Side-chain swaps in a nanobody against a tetratricopeptide repeat protein

The starting design is a 118-residue nanobody (VHH) that sits against a tetratricopeptide repeat protein mainly through CDR2, with support from CDR1, CDR3 and the framework. However reasonable they look, the structures and binding effects described here are computed, not measured.

Target sequence: MRPAFLTAARLLQRGRESAIEGNDQEAVREYNQALQLLRSLPPERTRDVLLAHTHLAYYQTLALDNRGVAQEHLHLGISYARSTRDPLARAIAEECLSGLDIAL

Starting design: ELQLVESGGGLVQAGGSLTVSCAASGRTFDIRQIGWSRQAPGKERELVAVIGIRGLRLFADTVKGRFTISRDNAKNTLYLQMNSLKPEDTAMYYCAAILRSESKKSYWGQGTQVTVSG

In silico complex, binder last:
């Protein structure tokens, strides 16, 4: 694995951990750093899989409060999930499209 | 049948922290989403936080930034970590889940009381 992909994956993981702790601003900063790094690399499957996961994590963090920005990330995450056929990214995308039932 | 048992409630001072747990047993492999609702005396029950099987999370505006939700799949346990607690967070906290195979039925625990004194 190229060192840049490992760096992007670590940023994504840190962003997800920040979001779990309720630090949405920190999570978004980490996702943006991952996206900036990934966009600077030549297109290839590993990059695109990481783009799918990073865009979907971004959506998962912002879905409640920032409809326009969050929707842009969802659309990109779905696009990369479909083009790469990555099973986990596709499963995450399907959950995001279906949403959660808030009328318990 | 899916069973949900809450624990970890108690008395805490304003500004403090508390973690409540929900132990799930039975049809845990079929859970589509699981989360927390709360009900204060004389008020309607309200959603607090919910997490989907793939990690999508939703929080009520009143707790966003102060509460976190997580799962330990090996223990079939859901956690709600509550920080910066306010007297307004005082309520009975219920664990609730929806199964993939029964999307119109929700499962509920007995609740755990959280009391935040000022």
């Amino acid at each position: 694995m190229r060192p840049a992909f490992l760096t992007a994956a670590r940023l994504l993981q840190r962003g997800r951990e920040s979001a779990i702790e309720g630090n949405d601003q920190e999570a978004v900063r980490e996702y943006n750093q991952a996206l900036q790094l990934l966009r600077s690399l030549p297109p290839e499957r590993t990059r695109d899989v990481l783009l799918a996961h990073t865009h979907l994590a971004y959506y998962q963090t912002l879905a409640l409060d920032n409809r326009g920005v969050a929707q842009e990330h969802l659309h990109l995450g779905i696009s990369y999930a479909r083009s790469t056929r990555d099973p986990l990214a596709r499963a995450i995308a399907e959950e995001c499209l279906s949403g959660l039932d808030i009328a318990l | 049948e899916l069973q949900l048992v809450e624990s970890g409630g108690g008395l805490v001072q304003a500004g403090g922290s508390l973690t409540v747990s929900c132990a799930a047993s039975g049809r845990t492999f079929d859970i589509r989403q699981i989360g927390w609702s709360r009900q204060a005396p004389g008020k309607e029950r309200e959603l607090v936080a919910v997490i989907g099987i793939r990690g999508l999370r939703l929080f009520a505006d009143t707790v966003k930034g102060r509460f976190t939700i997580s799962r330990d799949n090996a223990k079939n346990t859901l956690y709600l970590q509550m920080n910066s607690l306010k007297p307004e967070d005082t309520a009975m906290y219920y664990c609730a889940a929806i199964l993939r195979s029964e999307s119109k039925k929700s499962y509920w625990g007995q609740g755990t009381q959280v009391t935040v004194s000022g």

Numbering is sequential along each chain and follows no antibody scheme. The backbone of binder residues I53 to L56 hydrogen-bonds to E95 on a target helix, and binder L56 lies among target Q60, E95, C96, G99 and L100. The target's C-terminal tail, G99 to L104, also runs past binder Q33, L47, V50, L58, I98 and W108. Binder K64 forms a salt bridge with target D65. Each candidate is made from and compared with the baseline, meaning the best design so far.

Candidate 1. The swap I98R replaces a CDR3 isoleucine that rests against target D101 and L104. With I98R in place, the binder appears to roughly match the baseline in predicted affinity, and the swap is not kept. The arginine hydrogen-bonds to the backbone of target A103, which may simply offset the packing it gives up.

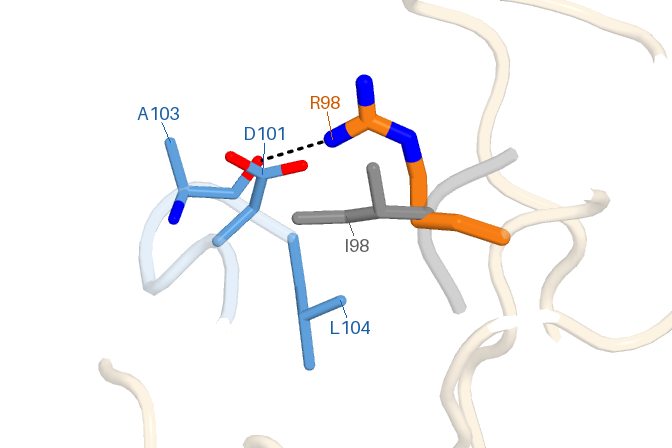
Swap I98R beside target D101, A103 and L104, with the old side chain in gray, the new one in orange and target residues in blue. The close-ups each come from a single predicted structure, whose polar contacts are dashed; the description keeps to bonds found in a majority of the models.

Candidate 2. L58Y changes a CDR2 leucine that contacts target L64 and L100. When L58Y goes into the binder, predicted affinity for the target rises, and this candidate becomes the baseline. The tyrosine keeps target L64 and meets I102 in place of L100, while binder L47 gains contact with target L104. The larger side chain may better span the gap between helix and tail.

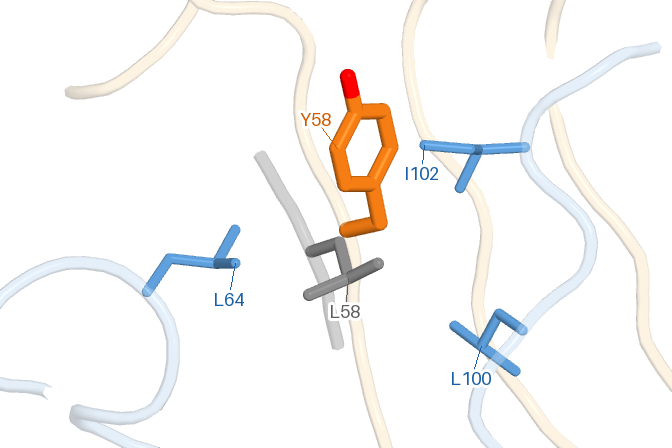
Swap L58Y with target L64, L100 and I102.

Candidate 3. G52D in CDR2 is paired with S106D in CDR3. The glycine only grazes target E95 and L100, as the serine does target L104. With both in place, the predictions suggest that the binder binds much worse, and neither is kept. It adopts a different pose, with D52 against target I20 and D106 making no lasting contact. Repulsion from target E95 and D101 is a possible cause, but the effects of the two swaps cannot be separated.

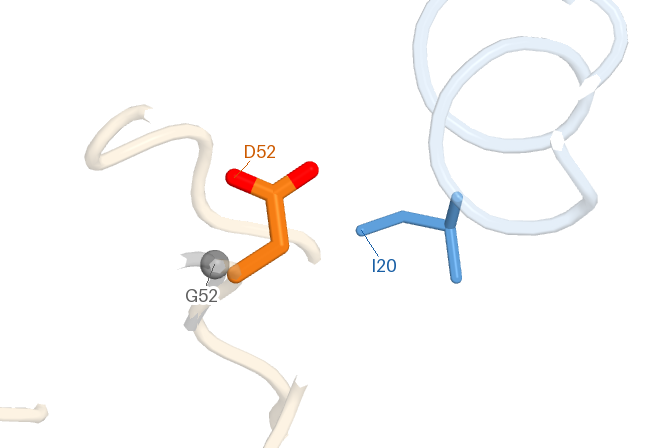
Swap G52D with target I20, the old binder laid onto the new pose.

Candidate 4. L56I alters the CDR2 leucine that nestles against target E95, C96, G99 and L100 and bonds to E95 through its backbone. With L56I in place, the binder is predicted to fall far short of the baseline, which stands. No reliable pose emerges. Isoleucine has the same volume as leucine but branches closer to the backbone, so shape probably matters here.

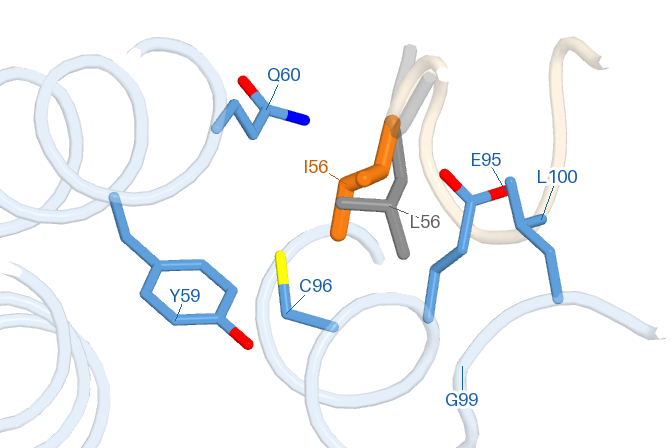
Swap L56I laid onto the baseline pose, with target Y59, Q60, E95, C96, G99 and L100.

Candidate 5. R54G removes a CDR2 side chain that lies along target A91, I92 and E95, at a position whose backbone bonds to target Q60 and E95. When glycine is put here, computed affinity falls sharply, and the swap is dropped. The binder cannot be placed with confidence. Glycine offers no side chain to cover the helix and may also loosen the loop.

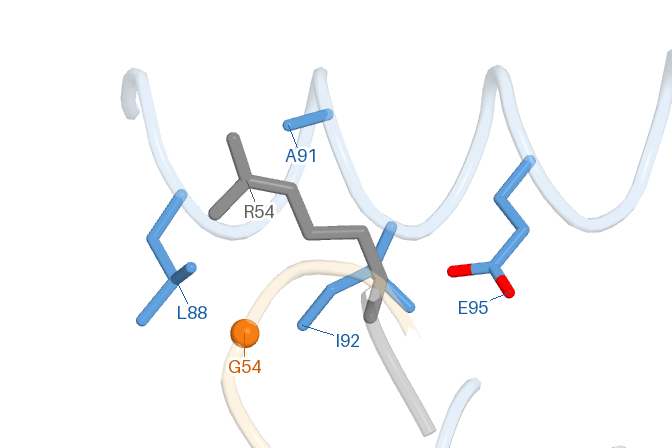
Swap R54G with target L88, A91, I92 and E95.

Candidate 6. R57K exchanges a CDR2 arginine that only brushes target A19, I20, Q60 and L100 in the baseline. With R57K in place, the binder is expected to bind much worse, so arginine stays. The variant has no dependable pose. Lysine keeps the positive charge, and the arginine's light contacts do not explain so large a loss.

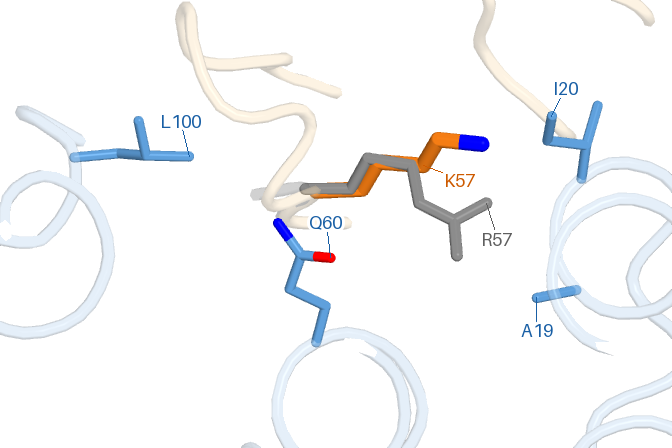
Swap R57K laid onto the baseline pose, with target A19, I20, Q60 and L100.

Candidate 7. Y58F takes the hydroxyl off the CDR2 tyrosine that leans on target L64 and I102. With Y58F in place, the modelled binder appears to underperform the baseline by a wide margin, and tyrosine is retained. The resulting pose is uncertain. Since the ring is unchanged, the hydroxyl seems to matter, although no hydrogen bond from it to the target is seen.

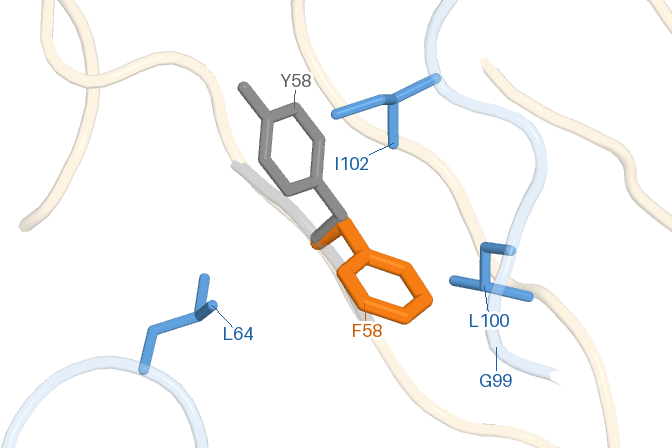
Swap Y58F laid onto the baseline pose, with target L64, G99, L100 and I102.

Candidate 8. R54L puts leucine in place of the CDR2 arginine covering target A91, I92 and E95. When this swap enters the binder, predicted affinity drops steeply, and the baseline is unchanged. Leucine touches the same residues and keeps the backbone bonds to target Q60 and E95, so the contacts do not account for the result. Arginine's length, or its charge near the acidic E95, may be what is missing.

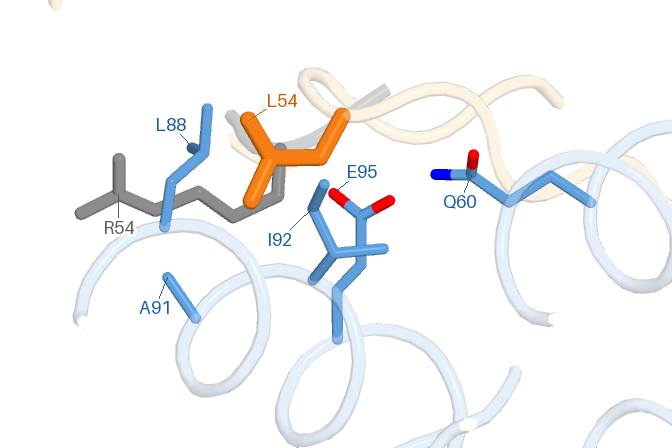
Swap R54L with target Q60, L88, A91, I92 and E95.

Candidate 9. L56F introduces an aromatic ring where the CDR2 leucine meets target E95, C96, G99 and L100. With L56F in place, the binder is computed to bind far more weakly, and the swap is set aside. It settles into no clear pose. A broad, rigid ring may not fit where the target helix gives way to the tail.

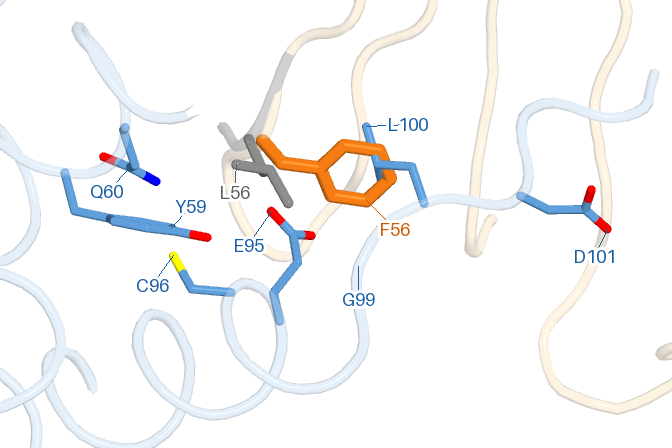
Swap L56F laid onto the baseline pose, with target residues including E95, C96, G99 and L100.

Candidate 10. I53R changes a CDR2 residue whose backbone hydrogen-bonds to target E95. With I53R in place, the binder appears to trail the baseline badly in predicted affinity, so isoleucine remains. The arginine makes only glancing contact with E95, the backbone bond is gone, and binder L56 loses touch with target C96. This suggests that I53 helps hold the loop in position.

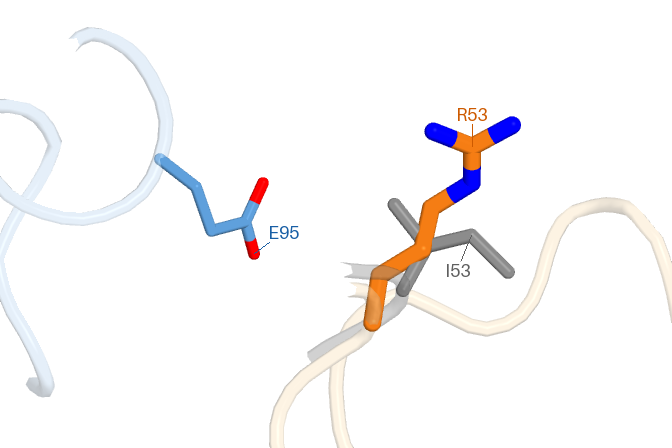
Swap I53R with target E95.

Candidate 11. V50I enlarges the CDR2 valine that sits against target L100. When isoleucine is put here, modelled affinity falls a long way, and the swap is not carried forward. No trustworthy placement is found. The space beside target L100 may be too tight for even one more carbon.

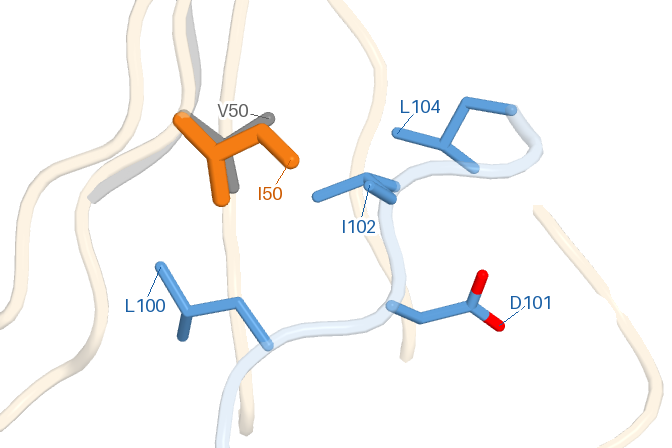
Swap V50I laid onto the baseline pose, with target L100, D101, I102 and L104.

Candidate 12. L56W substitutes tryptophan for the CDR2 leucine bordered by target E95, C96, G99 and L100. With L56W in place, the predictions point to much weaker binding, and leucine stays. The binding geometry is unresolved. Together with the isoleucine and phenylalanine results, this implies that the site needs leucine's particular shape and that hydrophobicity alone is not enough.

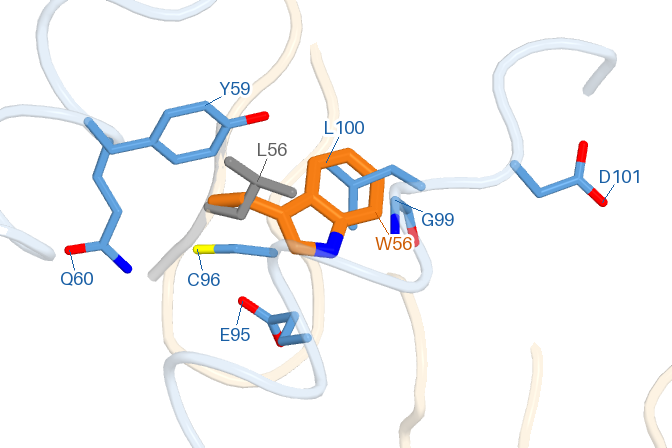
Swap L56W laid onto the baseline pose, with target residues including E95, C96, G99 and L100.

Candidate 13. R32Q neutralizes a CDR1 arginine that hydrogen-bonds to the backbone of target G99. With R32Q in place, the binder is predicted to perform far below the baseline, and the swap is discarded. Its pose is too uncertain to assign contacts. Glutamine is shorter and uncharged, so it may forfeit attraction to the acidic region around target E95 and D101.

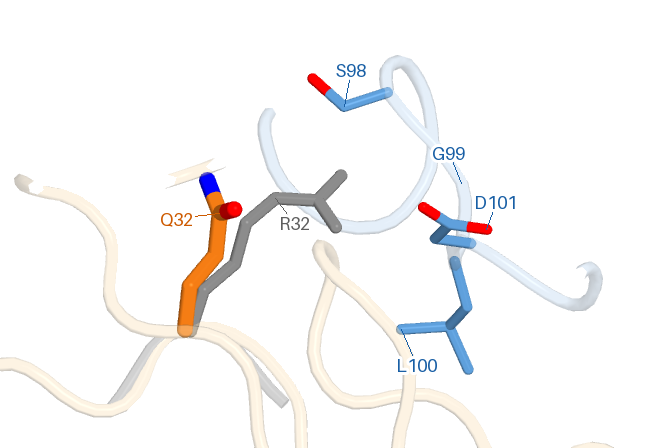
Swap R32Q laid onto the baseline pose, with target S98, G99, L100 and D101.

Candidate 14. S106R replaces the CDR3 serine that just reaches target L104. When S106R goes into the binder, predicted affinity rises, and the baseline now carries both L58Y and S106R. The arginine forms a salt bridge with target D101 and hydrogen-bonds to the backbone of D101 and A103. Its reach and charge probably secure a part of the tail that serine could not engage.

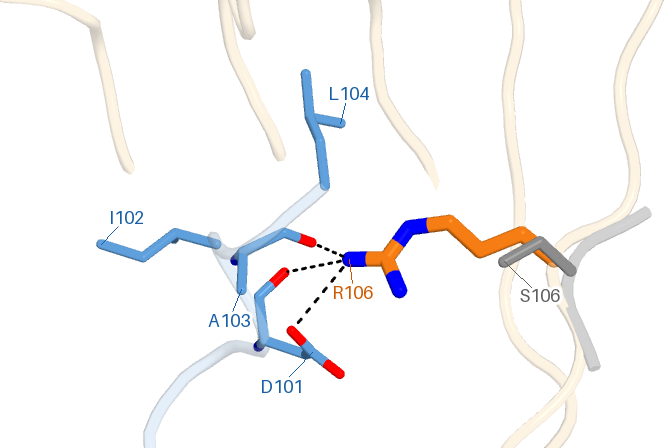
Swap S106R with target D101, I102, A103 and L104.

Candidate 15. K104G removes a CDR3 lysine that has no persistent contact with the target. With K104G in place, the binder is expected to bind about as well as before, and the baseline keeps its lysine. Glycine likewise stays clear of the target, which probably explains why the swap matters so little.

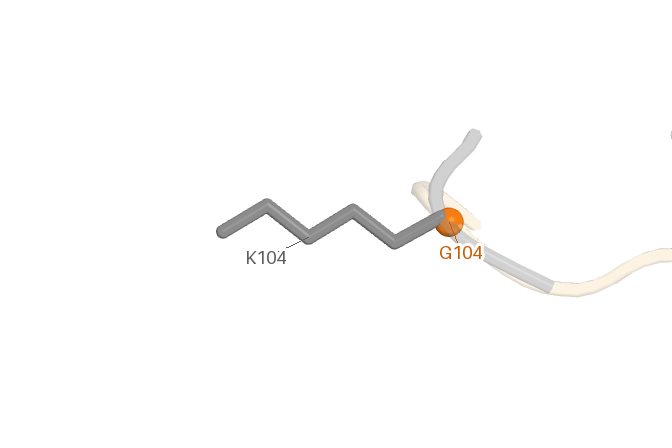
Swap K104G, with no target residue near enough to be drawn.

Candidate 16. R54N places a short polar side chain where the CDR2 arginine runs along target A91, I92 and E95. With R54N in place, the modelled binder appears to lag far behind the baseline, which stands. No convincing pose results. Glycine, leucine and asparagine all lack arginine's length and positive charge, and either feature, or both, may be needed.

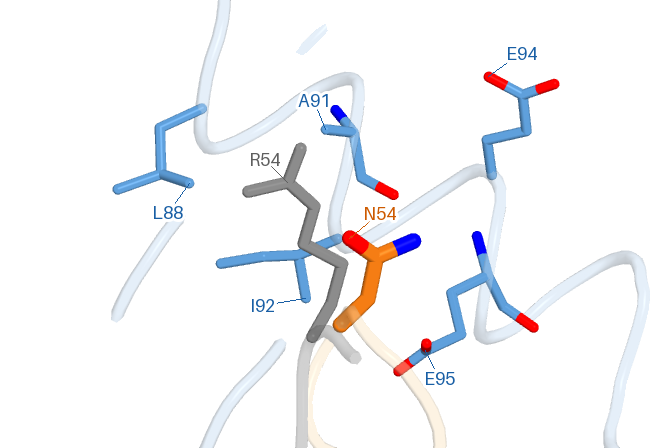
Swap R54N laid onto the baseline pose, with target L88, A91, I92, E94 and E95.

Candidate 17. R32K and I34M are made together in CDR1. The arginine bonds to the backbone of target G99, while the isoleucine has no stable contact with the target. When both go into the binder, predicted affinity rises, and the pair is adopted. K32 only skims target E95, and M34 stays off the interface, so the contacts do not explain the gain. Lysine preserves the charge that glutamine lacked, and methionine may adjust the packing beneath CDR1, but neither swap can be credited alone.

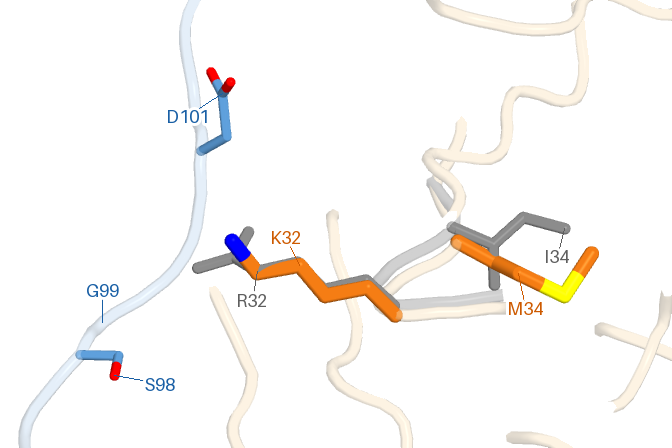
Swaps R32K and I34M with target S98, G99 and D101.

The best design overall is candidate 17, which carries R32K, I34M, L58Y and S106R. It is predicted to bind far better than the starting design, and its interface is modelled with confidence.

Final design: ELQLVESGGGLVQAGGSLTVSCAASGRTFDIKQMGWSRQAPGKERELVAVIGIRGLRYFADTVKGRFTISRDNAKNTLYLQMNSLKPEDTAMYYCAAILRSESKKRYWGQGTQVTVSG

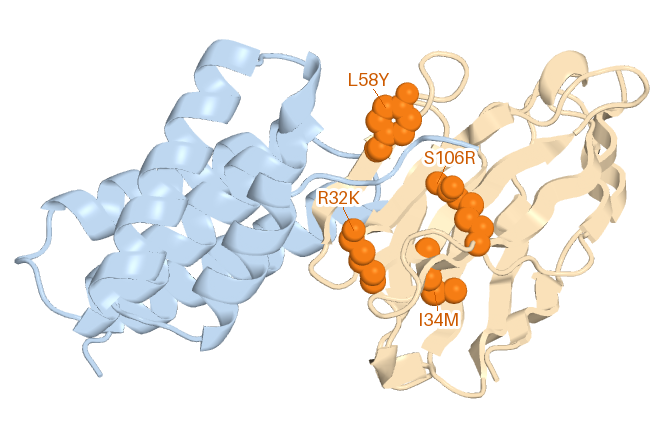
The whole final complex, with the target in pale blue, the binder in pale orange and the side chains that differ from the start as orange spheres.

Against this target, the predictions favor a binder whose CDR2 backbone, from position 53 to 56, hydrogen-bonds to target E95. The preferred side chains are isoleucine at 53, arginine at 54 to lie along target A91, I92 and E95, and leucine at 56 to fit among target Y59, Q60, E95, C96, G99 and L100. Binder K64 pairs with target D65 and binder T68 contacts target I20 in the final model, although neither position is varied.

Along the target's tail, the predictions favor close-fitting partners for the hydrophobic residues and a positive charge for the aspartate. Valine at binder position 50 meets target L100, tyrosine at 58 bridges target L64 and I102, and leucine at 47 meets target I102 and L104. Arginine at 106 pairs with target D101, which binder Q33 and I98 also contact. A basic residue appears to be preferred at binder position 32.

The predictions argue against disturbing CDR2, where even the conservative swaps V50I, L56I, R57K and Y58F carry large computed costs. They also disfavor aromatic rings at binder position 56, shorter neutral residues at 54, arginine at 53, glutamine at 32, and the combination of aspartates at 52 and 106.